The target is a phosphoesterase from Candidatus Helarchaeota archaeon, possibly one domain of it: MGNTIKLGLIADTHIPTRARELPARLFEIFRDVDHIIHAGDYVNYTVIEELQKIAPMTGCYGNMDPTILKNKLTKVATLKIEKRIIKVIHDLGWGSRIKKLQKSGQFDVLVYGHTHKPSIKKEKNLILINPGSAPNAFMTSNSVGILYITPENIDCEILNYHCLKAGGFLLP

The starting design is a minibinder of 69 residues: QISLPDIYIREEREGGKVRIIITIKYLKRRRDEEGGRRVPVLRHLLIQLTFNEDSDDPDDIEQTVTLSN

A model of the two together, with the target as the first chain:
């Protein structure tokens, strides 16, 4: 209730390859977040620049990211906040990569992407969250996640929203 | 609003590993515990990039970010 830290979770933006720009609704949803996590497949560096206007960002690279961007990011990223440890990886590889990450130490949250399928799975001491694909011009749902951290609790949600297609059609 | 951040960079080397440490200090406005007035809070980002000195594998780079007050 008091000092809740909010993290914006976003992945698979695919700009400009699958969408021209980040949705305007994103900037409203992320307005008061303290930090942004991007779980890969940006694909243009402008995505990072736009997100950093809202809040500092931590991210990993994904399989569709160009070499120039991969050289500026890491395959796995770690965010430590309020004694919580959050791992970020684009592709879980059927879960085998979770076990590999667990060998390096325990963590509380795993943020991933790749499937474009928003998902929250809560296990005993681990939250697995995929925020889905934020801008997807050809799918009916776009989503991001919010992670809420207090000293006592971690909570999360997926926020689904629709972006109306603008190309060649009159919008309501 | 974020004012211009203070940025400090240093490098550590040990046993064939390189660690680049970036400390960013900035002010972030947040609501207080009662949800009323927005107040500035000093934030620290500690970014650590770790890699092997002789590695040619870009996947060998690890990043850890620590966010604190």
């Amino acid at each position: 209730m008091g000092n809740t830290i909010k993290l914006g979770l976003i992945a698979d933006t695919h700009i400009p390859t699958r969408a021209r720009e980040l949705p305007a609704r994103l900037f409203e949803i992320f307005r008061d977040v303290d930090h942004i996590i991007h779980a890969g497949d940006y694909v243009n560096y402008t995505v990072i620049e736009e997100l950093q206007k809202i809040a500092p960002m931590t991210g990993c690279y994904g399989n569709m990211d160009p070499t120039i961007l991969k050289n500026k990011l890491t395959k796995v990223a770690t965010l430590k906040i309020e004694k919580r440890i959050i791992k970020v990886i684009h592709d879980l590889g059927w879960g085998s990569r979770i076990k590999k990450l667990q060998k390096s130490g325990q963590f509380d949250v795993l943020v991933y992407g790749h499937t474009h399928k928003p998902s929250i799975k809560k296990e005993k001491n681990l939250i697995l969250i995929n925020p889905g694909s934020a801008p997807n011009a050809f799918m009916t749902s776009n989503s991001v996640g919010i992670l809420y951290i207090t000293p006592e609790n971690i909570d999360c949600e997926i926020l689904n929203y629709h972006c109306l297609k603008a190309g060649g059609f009159l919008l309501p | 609003q974020i004012s211009l951040p203070d940025i400090y960079i240093r490098e550590e080397r040990e046993g064939g590993k390189v660690r680049i440490i970036i400390t960013i200090k900035y002010l972030k406005r947040r609501r207080d515990e009662e949800g009323g007035r927005r107040v500035p809070v000093l934030r620290h980002l500690l970014i650590q990039l770790t890699f092997n000195e002789d590695s040619d594998d870009p996947d060998d780079i690890e990043q850890t970010v620590t966010l604190s007050n």

The binder's fourth strand runs alongside a target strand, making backbone hydrogen bonds with T78 and K80. Its second and third strands face the target's P56 and an acidic loop carrying D32 and D34. All structures and binding outcomes here come from prediction, and none has been measured.

## Mutant 1: S3K

S3, in the binder's first strand, has no lasting contact with the target. The predicted effect of lysine here is neutral. The longer, positively charged side chain finds no partner either, and the starting design remains the running best.

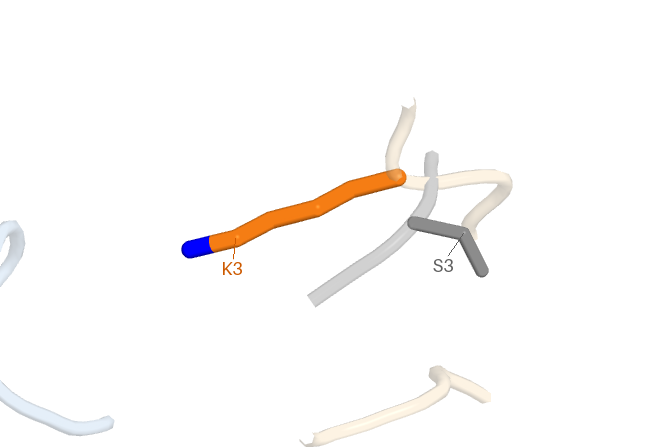
S3K, with no target residue near enough to draw; close-ups show old side chains in gray, new ones in orange and target residues in blue. These views use one predicted model apiece and draw its polar contacts as dashes; the discussion ignores those that don't recur across predictions.

## Mutant 2: I9P

I9 lies farther along the same strand, also off the interface. Proline is computed to be favorable, and this mutant becomes the running best.

P9 stays clear of the target, but the binder's Q63 gains a hydrogen bond to the target's T74. Proline restricts the backbone, so it may act indirectly, through the way the binder folds or sits.

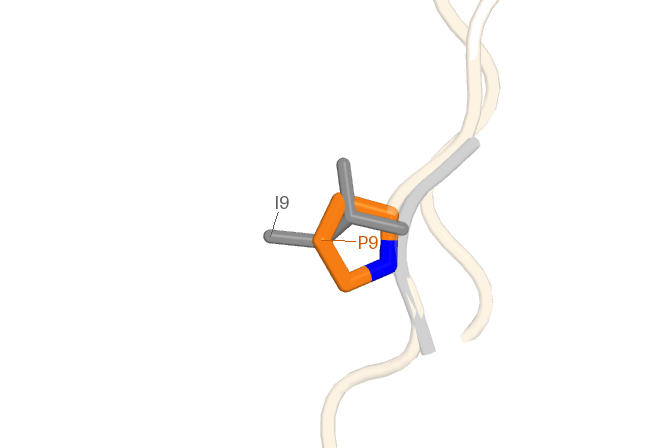
I9P, with no target residue within drawing range.

## Mutant 3: V65L

V65, in the binder's fourth strand, hydrogen-bonds through its backbone to the target's T78 and K80, while its side chain rests against T58 and L79. The leucine mutant is far less likely to bind, by the model, and is dropped.

No reliable bound arrangement emerges. Valine is compact and branches right next to the backbone, which suits a strand. Leucine reaches farther and may crowd the paired strands apart.

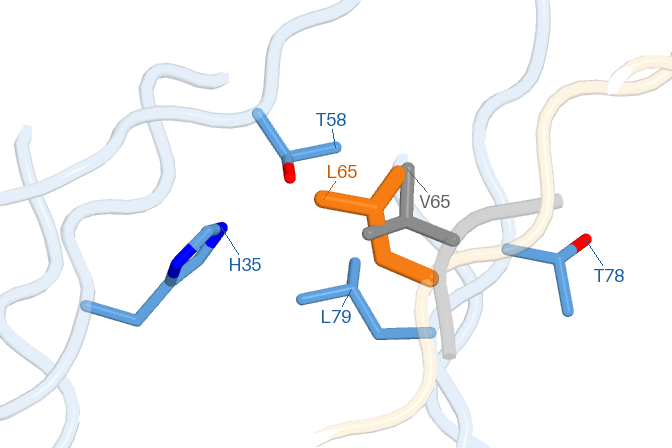
V65L beside the target's H35, T58, T78 and L79.

## Mutant 4: L67Y

On the same strand, the binder's L67 makes a backbone hydrogen bond with the target's K80 and leans on I81. Tyrosine is strongly disfavored by the calculation, so leucine stays.

The model cannot place this mutant with confidence. A rigid ring with a polar tip is plausibly too much for the space beside the target's I81.

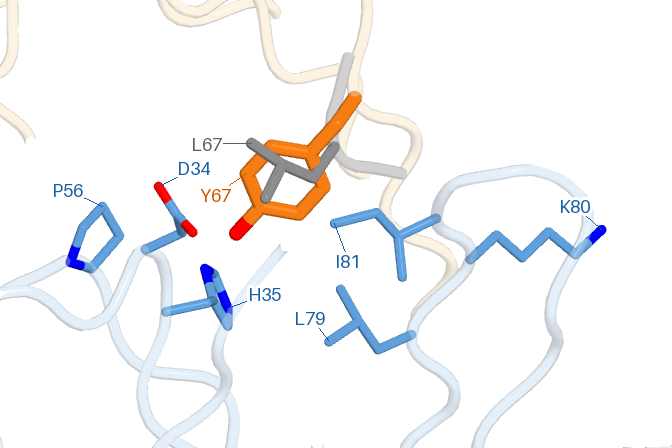
L67Y, laid onto the earlier design's pose, with the target's D34, H35, P56, L79, K80 and I81.

## Mutant 5: P5L+T23K+Q48E

These positions lie in the binder's first, second and third strands, and none keeps in touch with the target. The predicted effect is large and positive, making this the running best.

The new residues are off the interface too, and the contacts do not explain the gain. The binder's R31 and R38 move near the like charge of the target's R31, while R43 stops nestling against the target's D34 and V65 against T58. Removing a strand proline or adding charges may steady the fold, but no single replacement can be credited.

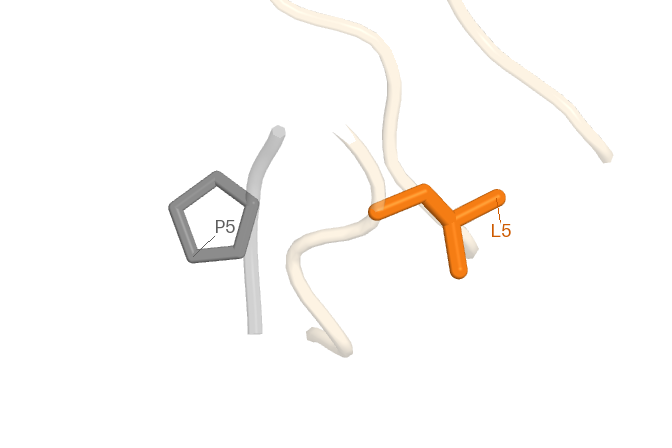
P5L, with the old binder laid onto the new pose and no target residue near enough to draw.

## Mutant 6: Y8R

Y8 is a first-strand binder residue with no regular partner on the target. Arginine is computed to make little difference and is not kept. It too stays off the interface, which probably explains why such different chemistry is tolerated.

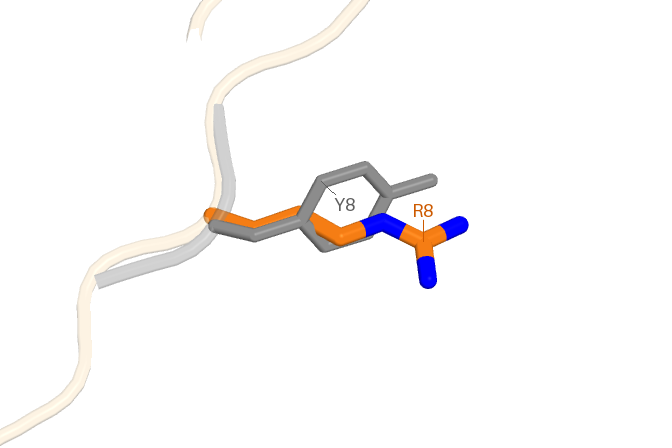
Y8R, with no target residue close enough to show.

## Mutant 7: Q1H+K28R+R31D

The binder's Q1 grazes the target's K53 and I54. K28, in its second strand, hydrogen-bonds to the backbone of the target's V33 and I54 and lies against D34. The binder's loop residue R31 forms a salt bridge with the target's D32, close to the target's own R31. The combination is computed to be highly unfavorable and is set aside.

H1 only brushes K53, and R28 keeps the backbone bonds while adding another to the target's R31. The binder's D31 now pairs with that arginine but faces the negative charge of the target's D32, trading one repulsion for another. Farther off, the binder's Q63 loses its bond to T74 and its contact with A77. The charge reversal is a plausible culprit, though it is never tried alone.

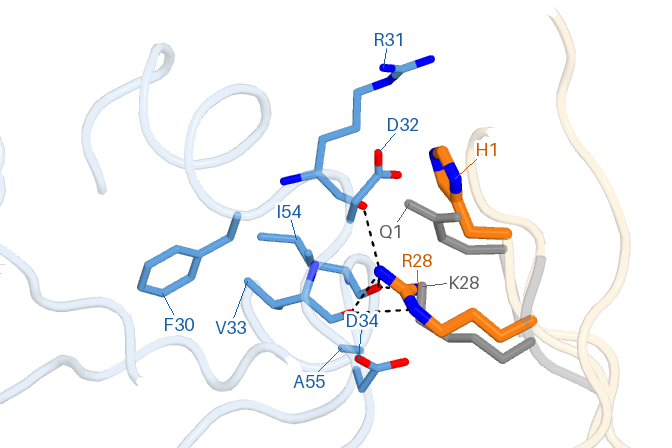
K28R and Q1H near the target's F30 through D34, I54 and A55.

## Mutant 8: R38K

From a binder loop, R38 forms a salt bridge with the target's D32 and lies against the similarly charged R31. The lysine mutant is about as likely to bind, by the model, and the running best stands.

K38 keeps the salt bridge and no longer touches the target's R31, while the binder's R43 settles back against D34. Either positive side chain seems to serve here.

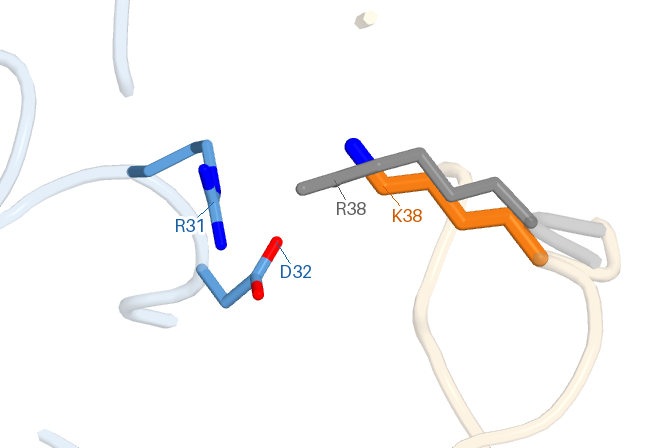
R38K with the target's R31 and D32.

## Mutant 9: S3K

This replacement returns in a binder that now carries I9P+P5L+T23K+Q48E, where S3 still sits apart from the target. It is favored by the calculation and joins the running best.

K3 makes no lasting contact, but other binder residues shift. I2 settles against the target's I54, K28 bonds to the backbone of the target's R31, and R30 meets the target's D32. The repulsion between the two R31 residues disappears, as does a salt bridge from the binder's D59 to K75. The benefit seems indirect, and it shows that a neutral replacement can behave differently once the surrounding sequence changes.

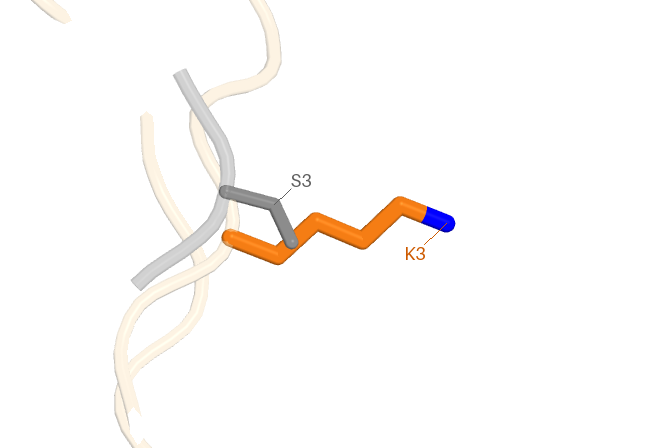
S3K, with no target residue in range to draw.

## Mutant 10: R29Q+R43Y+L45R

The binder's R29 only skims the target's R31 and D32. In its third strand, R43 forms a salt bridge with the target's D34, and L45 rests against H35 and P56. The predicted effect is negative, and none of these is kept.

Q29 loses touch with the target. Y43 hydrogen-bonds to D34 and lies against it and P56, while R45 retains leucine's neighbors and adds hydrogen bonds to H35 and the D34 backbone. Meanwhile, the binder's R30 loses its bond to the target's T4. The new bonds may not repay a lost salt bridge and a charge placed against P56, though the causes cannot be separated here.

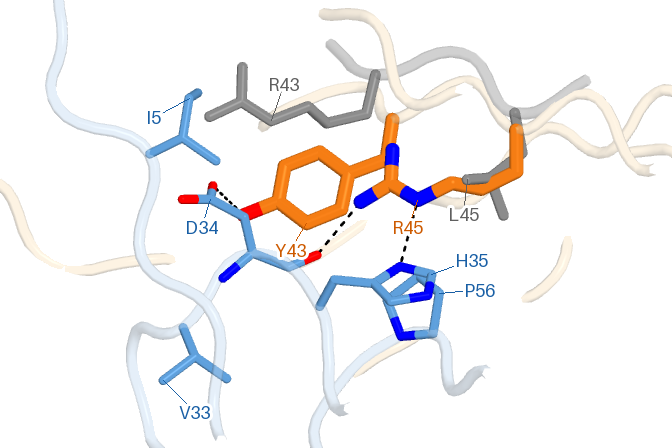
L45R and R43Y with the target's I5, V33, D34, H35 and P56.

## Mutant 11: K28L

The binder's K28 now hydrogen-bonds to the backbone of the target's R31 and I54 and touches A55. The calculation neither favors nor disfavors leucine, so lysine stays.

L28 cannot make those side-chain bonds and instead rests against the target's D34. The binder's E33 gains hydrogen bonds to the target's T4, while R30 and R38 sit less snugly against its D32. Lysine's bonds appear dispensable, perhaps because other contacts compensate.

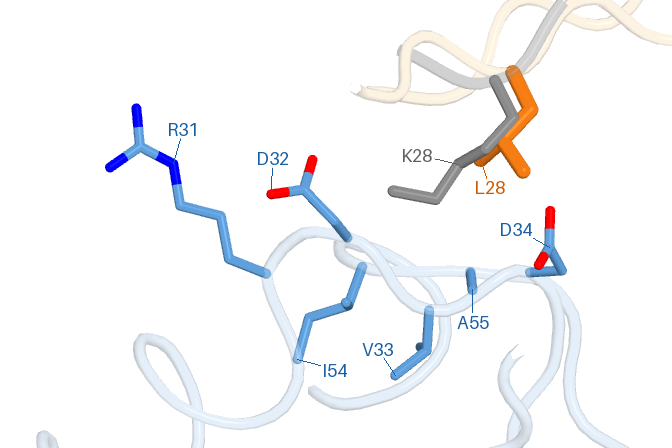
K28L with the target's R31 through D34, I54 and A55.

## Mutant 12: I2S+Y26W+R43K

The binder's I2 covers the target's I54, A55 and P56. Y26 also lies against P56, and R43 pairs with D34. Together, the replacements leave the design much less likely to bind, by the model, and they are discarded.

The prediction finds no dependable pose. Serine gives up nonpolar surface, tryptophan adds bulk, and lysine shortens the reach to the target's D34. Any or all of these could be responsible.

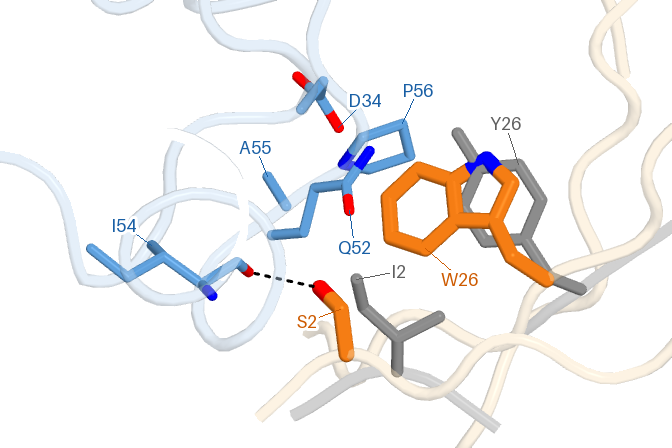
I2S and Y26W with the target's D34, Q52, I54, A55 and P56.

## Mutant 13: L45R

Here the binder's L45, which sits against the target's H35 and P56, is replaced alone. Arginine is computed to be very unfavorable and is not adopted.

The binder no longer docks convincingly. A long, charged side chain probably suits this largely nonpolar contact poorly. Arginine did find hydrogen bonds alongside R29Q+R43Y, so its neighbors seem to matter, but that mutant also fell behind.

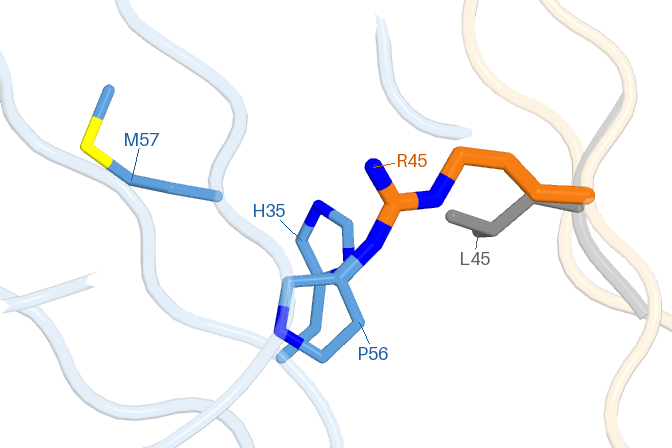
L45R next to the target's H35, P56 and M57.

## Mutant 14: V65I

The binder's V65 still pairs with the backbone of the target's T78 and K80, with its side chain against L79. Isoleucine is disfavored by the calculation, and valine is retained.

I65 preserves those contacts and also reaches the target's T58. However, the binder's Q63 loses its bond to T74, L45 leaves H35, and K28 leaves A55. The extra carbon may nudge the binder out of position. Isoleucine shares valine's branching, which could explain why it costs less than leucine.

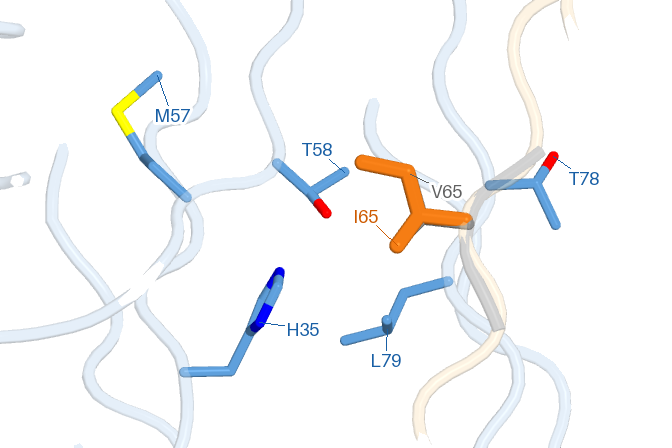
V65I among the target's H35, M57, T58, T78 and L79.

## Mutant 15: R30Y

R30, in the binder's second strand, forms a salt bridge with the target's D34, lies against D32 and D34, and hydrogen-bonds to the T4 backbone. The predicted effect of tyrosine is strongly negative, so arginine remains.

Y30 touches both aspartates and hydrogen-bonds to D34, but the salt bridge and the T4 bond are gone. The binder's R38 also loosens against the target's R31 and D32. A neutral ring appears to be a poor substitute for a positive charge at this acidic loop.

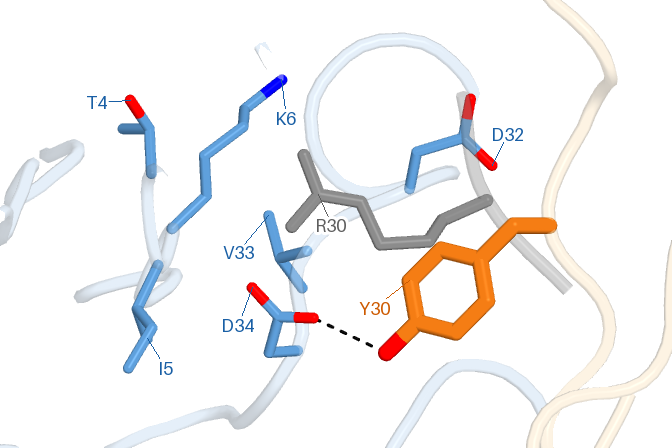
R30Y with the target's T4, I5, K6, D32, V33 and D34.

## What the target wants

The best design overall is mutant 9, carrying S3K+P5L+I9P+T23K+Q48E: QIKLLDIYPREEREGGKVRIIIKIKYLKRRRDEEGGRRVPVLRHLLIELTFNEDSDDPDDIEQTVTLSN

It is far more likely to bind than the start, by the model, and its predicted interface is confident. None of its replacements steadily touches the target, so they presumably work through the binder's fold or placement.

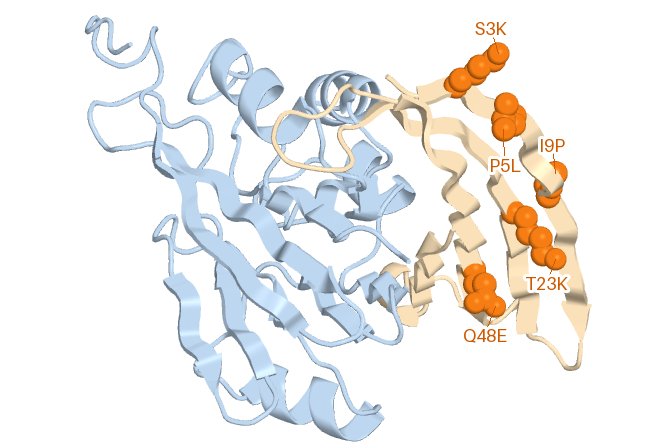
The final complex, with the target in pale blue, the binder in pale orange and side chains that differ from the start as orange spheres.

The predictions favor a binder strand, Q63 through L67, paired with the backbone of the target's T78 and K80. They prefer compact valine at binder position 65, against the target's L79, and leucine at 67, against H35 and I81. Around the target's P56, they favor leucine at binder position 45. I2 and Y26 complete that nonpolar cover, though neither is tested alone.

At the target's D32 and D34, the predictions favor positive charge, most clearly the binder's R30. R43 supplies a further salt bridge but is only ever replaced in combination. Binder position 38 accepts lysine or arginine, and 28 tolerates leucine. The changes to avoid, by the model, are extra bulk at 65 or 67, arginine at 45, and tyrosine in place of the charge at 30.